User: The target is an RNA polymerase alpha subunit C-terminal domain-containing protein from Bacteroidota, possibly just one domain of it, and the binder is a nanobody.

Target sequence: MQDPEYILQLGLAELTASDLFKNTALAMGFENLGEMLQVKIIEMQNLEGFTFRWLEDYMQVLERYGLLDRV

Starting nanobody: QVQLVESGGGLVQTGDSLRLSCAASGRTSSLEAMGWFRQAPGKERELVAAIIFGFPGNYYADFAKGRFTISRDNAKNMLYLRMSSLKPEDTAVYYCAALKNVLGVFFSRYYDYWGQGTQVTVSS

Backbone model:
Amino acid sequence: MQDPEYILQLGLAELTASDLFKNTALAMGFENLGEMLQVKIIEMQNLEGFTFRWLEDYMQVLERYGLLDRV
Amino acid sequence: QVQLVESGGGLVQTGDSLRLSCAASGRTSSLEAMGWFRQAPGKERELVAAIIFGFPGNYYADFAKGRFTISRDNAKNMLYLRMSSLKPEDTAVYYCAALKNVLGVFFSRYYDYWGQGTQVTVSS
């Protein structure tokens, strides 16, 4: 079974995810999912580019990689 | 443990408005979000609207935008869904639901608590 730490360190551009998710997360300054999971969802709403559509895409990525249980 | 009880469903005509209520009781301080789901006959349960506690805005599915309003009275532990301009395709059982982990807010299987549902039927 692949180590979850590998996925958390994978560059955002390498993920299977929408362009909206990747481009917005990169513009916000994130490099990987590990960094994103350190930020509370309530605080993400203050980042430039945040929308509920983007949040939905982000949560779909977390579900795809089995990371929704990591909170 | 949280208990959720919906009310306010019924039979209405196309174009009518209806307000659903959901009373929450128990250990509600652990919740991070609440939402309304609906399930029409033969279809999967789908998210209608959600409140993420602490966010200034609320989530609405595309079919609900401009017609439905979700709101919460924290002092009374009540969640509401005001539905206007109702259409026959809005006919469904509507469920109040709550979750402890906001990261699951868009996925029905991650909601921790569910009401029993209230039927809304919209005739033409």

What is the site like?

Expert: It is mostly helical, with hydrophobic target residues such as Ile41, Phe52 and Met59 alongside polar Gln45 and acidic Glu63, plus loop residues including Leu68. The nanobody meets it with CDR2 and CDR3. Numbering is sequential along each chain, with no antibody scheme. All structures and outcomes here are computed, and none is backed by experiment.

User: With the starting nanobody as the baseline, can I order proline in place of Asn58 without worrying about losing binding?

Expert: Yes, binding is predicted to hold steady. Asparagine and proline at this CDR2 position both only graze the target's Phe52, so there seems little to gain or lose. The baseline stays.

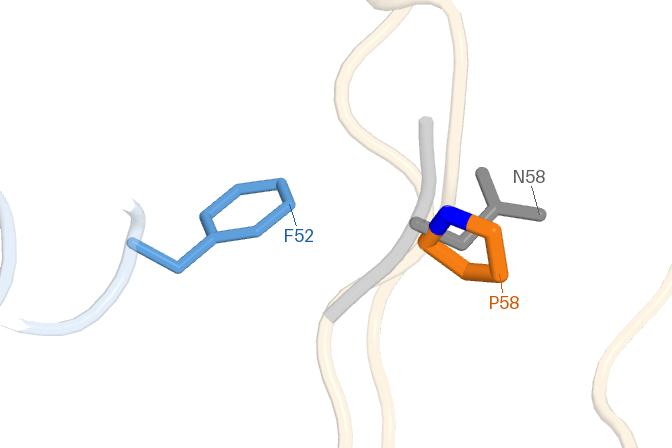
Proline (orange) in place of the nanobody's Asn58 (gray), with the target's Phe52 in blue. Only one of the repeated predictions is pictured each time, with dashes for its possible hydrogen bonds; only those that persist from model to model count as bonds in the text.

User: What about valine in place of Leu103 together with proline in place of Phe106? Is the effect on affinity positive, negative, or null?

Expert: Strongly negative in the prediction. In the baseline's CDR3, Leu103 rests against the target's Ile41, Leu62 and Val71, and Phe106 against its Leu55, Glu56 and Met59. The mutant cannot be placed reliably on the target. Both swaps remove hydrophobic bulk, and proline also restricts the backbone, but their effects cannot be separated here.

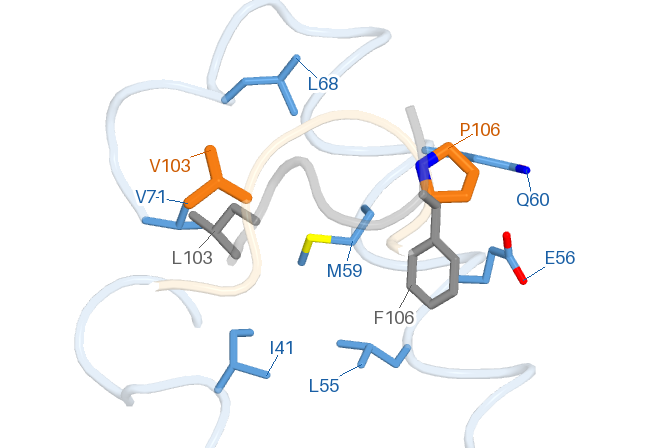
Valine in place of Leu103 and proline in place of Phe106, with target residues including Ile41, Leu55, Met59 and Val71.

User: Does asparagine in place of Phe55 leave binding intact?

Expert: No, it is predicted to impair binding severely. This CDR2 ring nestles among the target's Ile41, Ile42, Gln45, Phe50 and Phe52. With asparagine, no convincing bound arrangement emerges, probably because a small polar amide cannot fill that largely hydrophobic pocket.

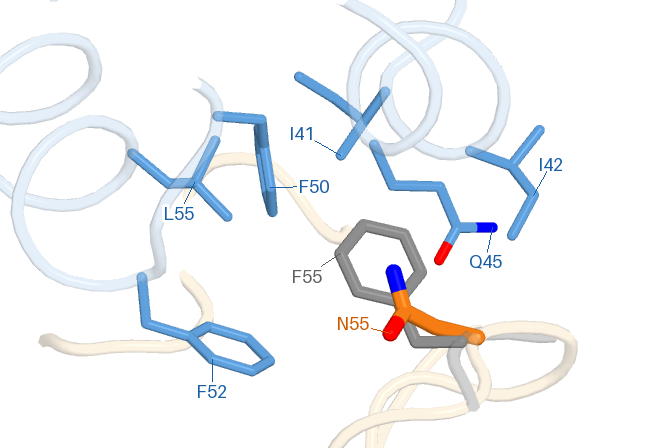
Asparagine in place of Phe55, overlaid on the baseline's pose, with the target's Ile41, Ile42, Gln45, Phe50, Phe52 and Leu55.

User: Can I order lysine in place of Arg109 without risking binding?

Expert: Yes, predicted binding is about the same. Arg109 in CDR3 forms a salt bridge with the target's Glu63, and lysine, also positive, preserves it. The baseline keeps arginine.

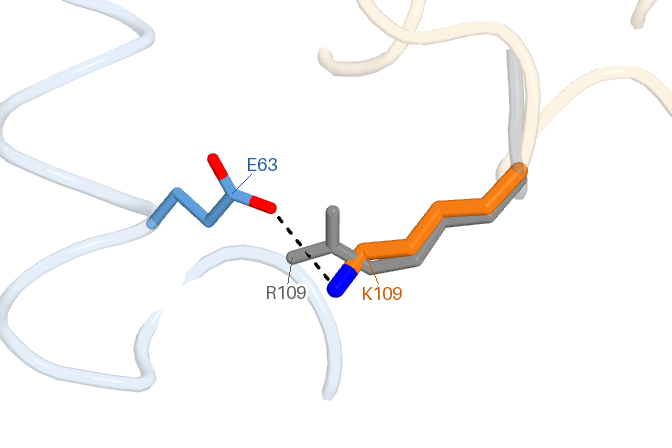
Lysine in place of Arg109, with the target's Glu63.

User: Is the effect of glutamine in place of Phe106 positive, negative, or null?

Expert: Negative, with a large drop in predicted affinity. Phenylalanine lies across the target's Leu55, Glu56 and Met59, whereas the glutamine mutant has no dependable position on the target. This single swap suggests that the helix there needs a nonpolar partner.

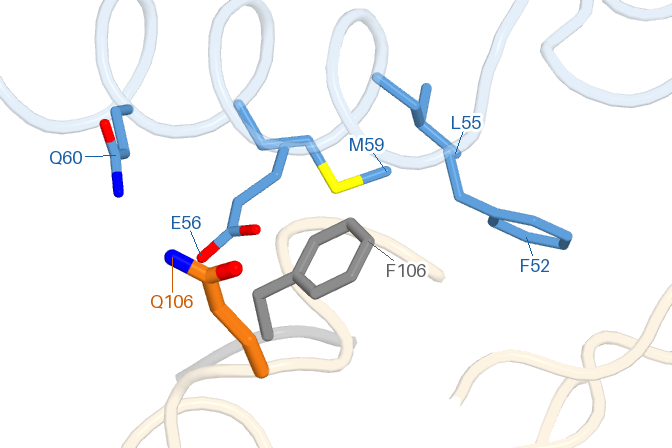
Glutamine in place of Phe106, overlaid on the baseline's pose, with target residues including Leu55, Glu56 and Met59.

User: Does asparagine in place of Phe107 leave binding intact?

Expert: No, modelled binding weakens. Phe107 in CDR3 covers the target's Met59, Gln60, Glu63 and Leu68, while asparagine only brushes Glu63. The nanobody's Leu103 gains contact with Met59 and its Tyr110 hydrogen-bonds to Glu63, but these apparently do not make up for the ring.

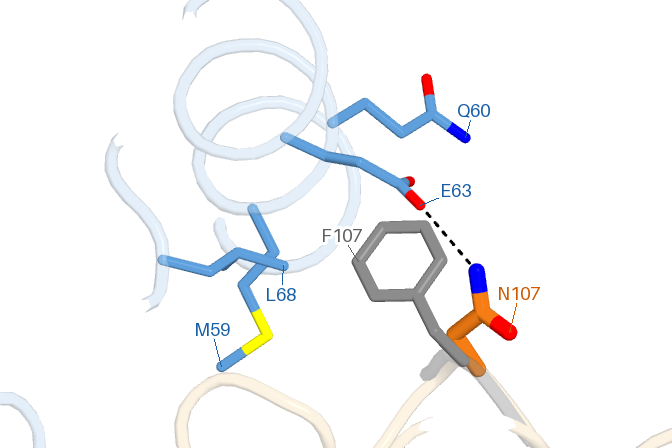
Asparagine in place of Phe107, with the target's Met59, Gln60, Glu63 and Leu68.

User: Can I order threonine in place of Pro56 without losing binding?

Expert: Yes, binding is predicted to improve greatly. Pro56 in CDR2 hardly meets the target's Gln45, while threonine makes a backbone hydrogen bond to it. The neighbouring Phe55 also reaches the target's Leu55. Replacing proline frees the backbone and restores its amide hydrogen, which may let the loop settle closer. This mutant becomes the baseline.

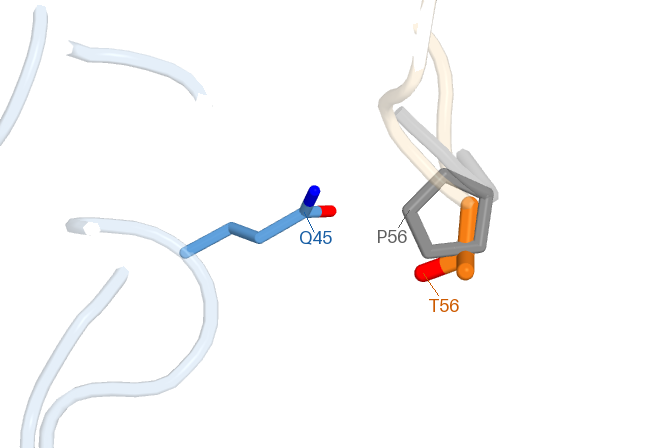
Threonine in place of Pro56, with the target's Gln45.

User: Is tryptophan in place of Phe55 positive, negative, or null for affinity?

Expert: Negative, by a wide predicted margin. Tryptophan touches the same target residues as phenylalanine, but the nanobody loses the backbone hydrogen bond from Gly54 to the target's Gln45, and its Val102 and Val105 leave the target's Ile41 and Met59. Its Leu103 does gain contact with Met59 and Leu68. The larger ring probably shifts the surrounding interface out of position.

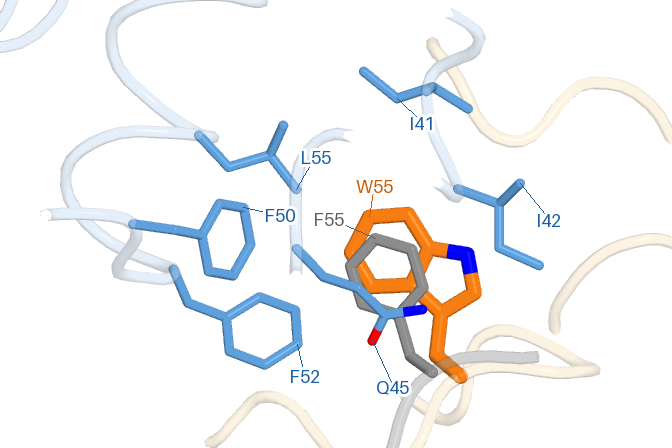
Tryptophan in place of Phe55, with the target's Ile41, Ile42, Gln45, Phe50, Phe52 and Leu55.

User: Does asparagine in place of Phe106, with leucine in place of Tyr110, leave binding intact?

Expert: No, predicted binding falls sharply. In the baseline, Phe106 covers the target helix around Met59, and Tyr110, also in CDR3, leans on the target's Leu68. The mutant yields no trustworthy complex. Given the glutamine result, a polar residue at 106 could be enough to explain this, though leucine's share is unknown.

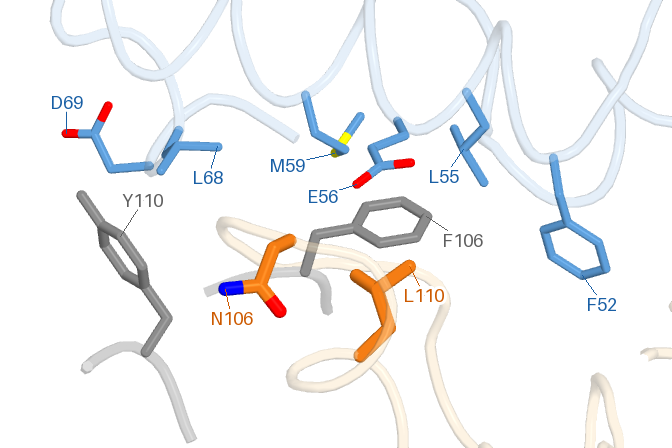
Asparagine in place of Phe106 and leucine in place of Tyr110, with target residues including Leu55, Glu56, Met59 and Leu68.

User: Can I order serine in place of Val105 without worrying about binding?

Expert: No, binding is expected to drop steeply. Val105 in CDR3 touches the target's Met59, while serine finds no lasting partner. The nanobody's Val102 also loses the target's Ile41, and its Phe106 loses Glu56 and Met59, although its Phe107 picks up Glu56. Valine may therefore help hold the loop in shape.

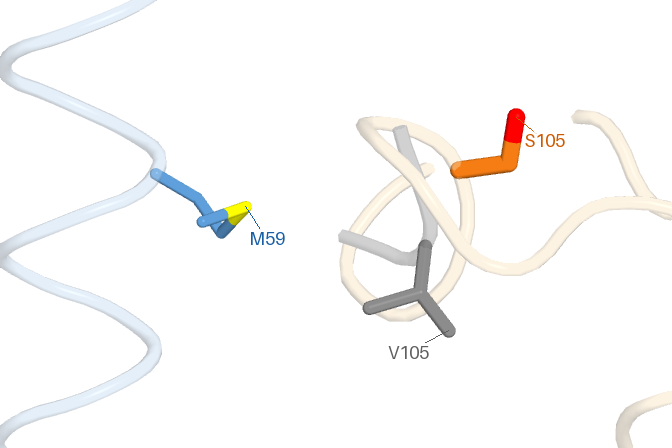
Serine in place of Val105, with the target's Met59.

User: Is the effect of histidine in place of Phe107 positive, negative, or null?

Expert: Negative for predicted affinity. Phenylalanine's broad contact shrinks to a light touch on the target's Glu63, though the nanobody's Leu103 gains the target's Leu62. Histidine is aromatic, but seems too small or too polar for this patch.

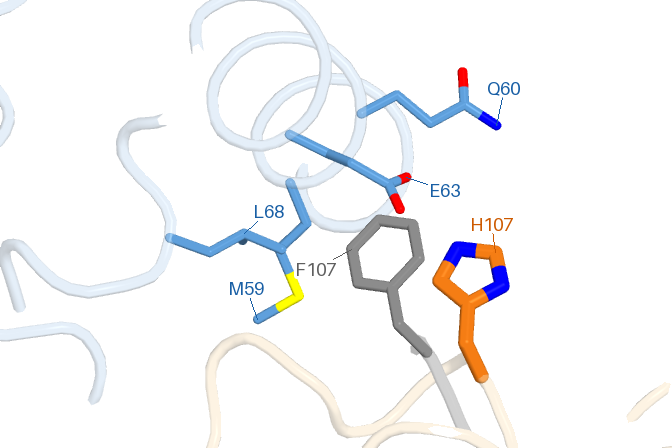
Histidine in place of Phe107, with the target's Met59, Gln60, Glu63 and Leu68.

User: Does isoleucine in place of Phe106 leave binding intact?

Expert: No, it impairs predicted binding. Isoleucine keeps the target's Glu56 and Met59 but misses Leu55, while the nanobody's Leu103 gains the target's Leu62. The penalty is milder than with glutamine, suggesting that hydrophobicity does part of the job and the ring's reach adds to it.

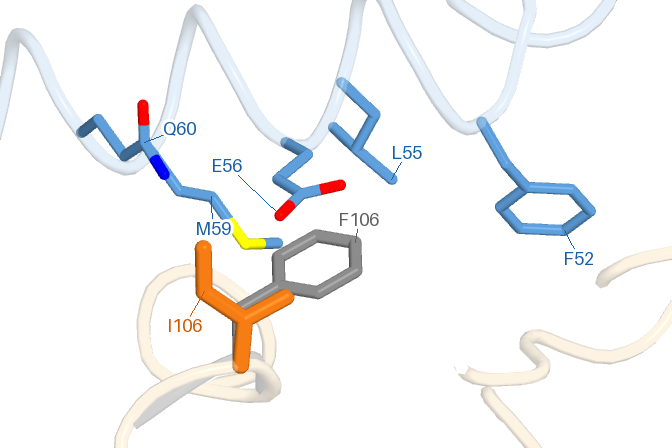
Isoleucine in place of Phe106, with target residues including Leu55, Glu56 and Met59.

User: Can I order serine in place of Arg109 and still keep binding?

Expert: Yes, binding is expected to hold steady. The salt bridge to the target's Glu63 disappears, and serine makes no stable contact instead. That bridge apparently adds little, as is common for charge pairs exposed to water. The baseline is unchanged.

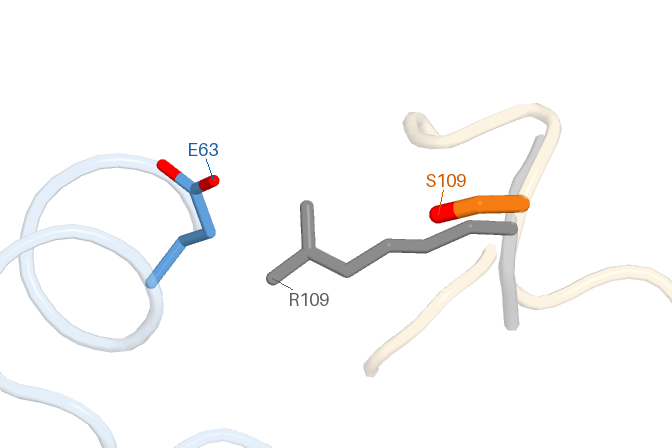
Serine in place of Arg109, with the target's Glu63.

User: Is tryptophan in place of Phe53, plus leucine in place of Phe107, positive, negative, or null?

Expert: Negative, as modelled. Either ring at CDR2 position 53 only skims the target's Ile42. Leucine at 107 gives up the target's Met59, Gln60 and Leu68 and scarcely reaches Glu63. That resembles the other swaps at 107, making it the likelier cause, but the tryptophan is not examined alone.

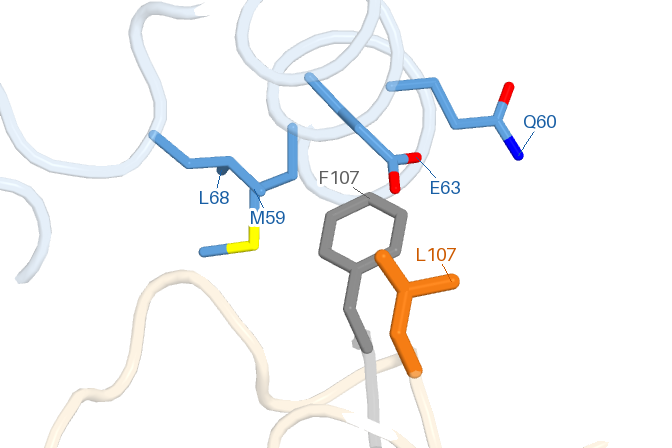
Leucine in place of Phe107, with the target's Met59, Gln60, Glu63 and Leu68.

User: Does aspartate in place of Gly57, with serine in place of Tyr110, leave binding intact?

Expert: Yes, and predicted binding improves. Aspartate in CDR2, like glycine, only grazes the target's Phe52. Serine retains just a trace of tyrosine's contact with the target's Leu68, and the nanobody's Leu103 gains the target's Leu62. These contacts do not clearly explain the gain, and neither swap can take the credit alone. Both join Thr56 in the baseline.

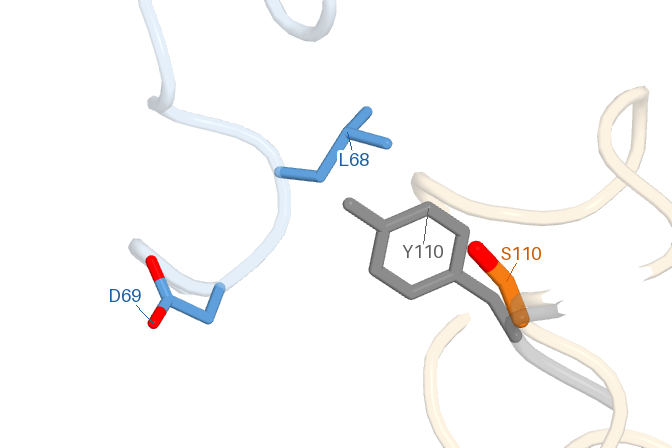
Serine in place of Tyr110, with the target's Leu68 and Asp69.

User: Can I order arginine in place of Leu103 without sacrificing binding?

Expert: Yes, binding is expected to improve. Leucine contacts the target's Ile41, Leu62, Leu68 and Val71. Arginine lies along the target's Met59, Leu62 and Leu68 and hydrogen-bonds to the backbone of its Arg70. The long stem plausibly preserves hydrophobic packing while the tip adds a polar link. The nanobody's Asn101 also gains a hydrogen bond to the target's Asp69, though its Val105 loses Met59. This swap enters the baseline.

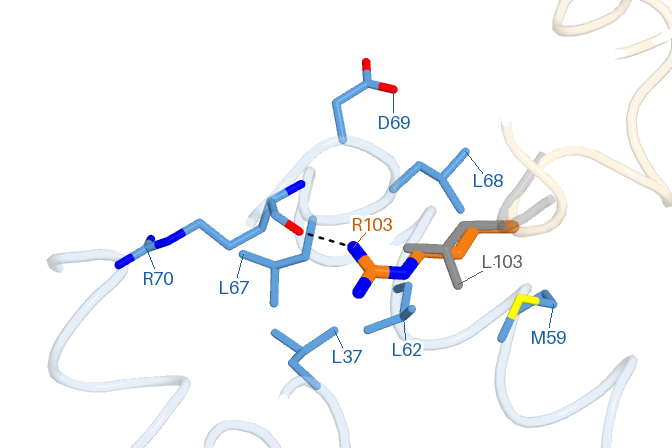
Arginine in place of Leu103, with target residues including Met59, Leu62, Leu68, Asp69 and Arg70.

User: Is the effect of leucine in place of Tyr59 positive, negative, or null?

Expert: Negative for computed affinity. Both side chains at this CDR2 position sit against the target's Phe52, so the contacts alone do not explain the loss. An aromatic partner may suit that ring better. The baseline keeps tyrosine.

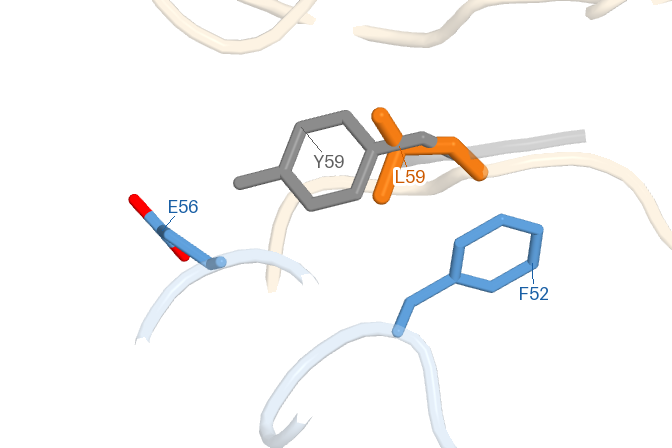
Leucine in place of Tyr59, with the target's Phe52 and Glu56.

User: Which design comes out best overall?

Expert: The one with threonine in place of Pro56, aspartate in place of Gly57, arginine in place of Leu103 and serine in place of Tyr110. It is predicted to bind far better than the starting nanobody, with a confidently modelled interface.

Its sequence: QVQLVESGGGLVQTGDSLRLSCAASGRTSSLEAMGWFRQAPGKERELVAAIIFGFTDNYYADFAKGRFTISRDNAKNMLYLRMSSLKPEDTAVYYCAALKNVRGVFFSRSYDYWGQGTQVTVSS

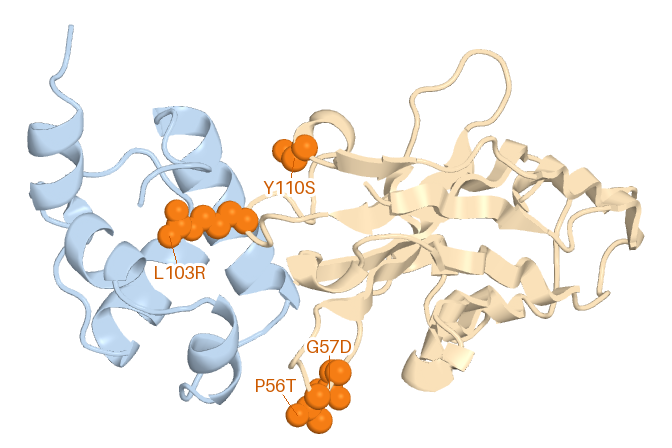
The whole final complex, with the target pale blue, the nanobody pale orange and the side chains that differ from the start as orange spheres.

User: So what does this target want from a binder?

Expert: The predictions favor phenylalanines at nanobody positions 55, 106 and 107. Phe55 fills the pocket around the target's Ile41 and Phe52, where both asparagine and the larger tryptophan fare badly. Phe106 and Phe107 cover the helix around the target's Met59. In support, the nanobody does better with Tyr59 than with leucine, and with Val105 than with serine, perhaps for loop shape, since that valine's direct contact is absent from the best design.

Around this core, the predictions favor hydrogen bonds: from the backbone of Gly54 and Thr56 to the target's Gln45, and from Asn101 and the long Arg103 to the target loop spanning Leu68 to Arg70. Nanobody positions 58 and 109 tolerate the swaps tried, and the salt bridge at 109 looks dispensable. Asp57 and Ser110 are supported only as a pair. The things to avoid, by these predictions, are proline at 56, extra bulk at 55, and smaller or polar replacements for the core phenylalanines.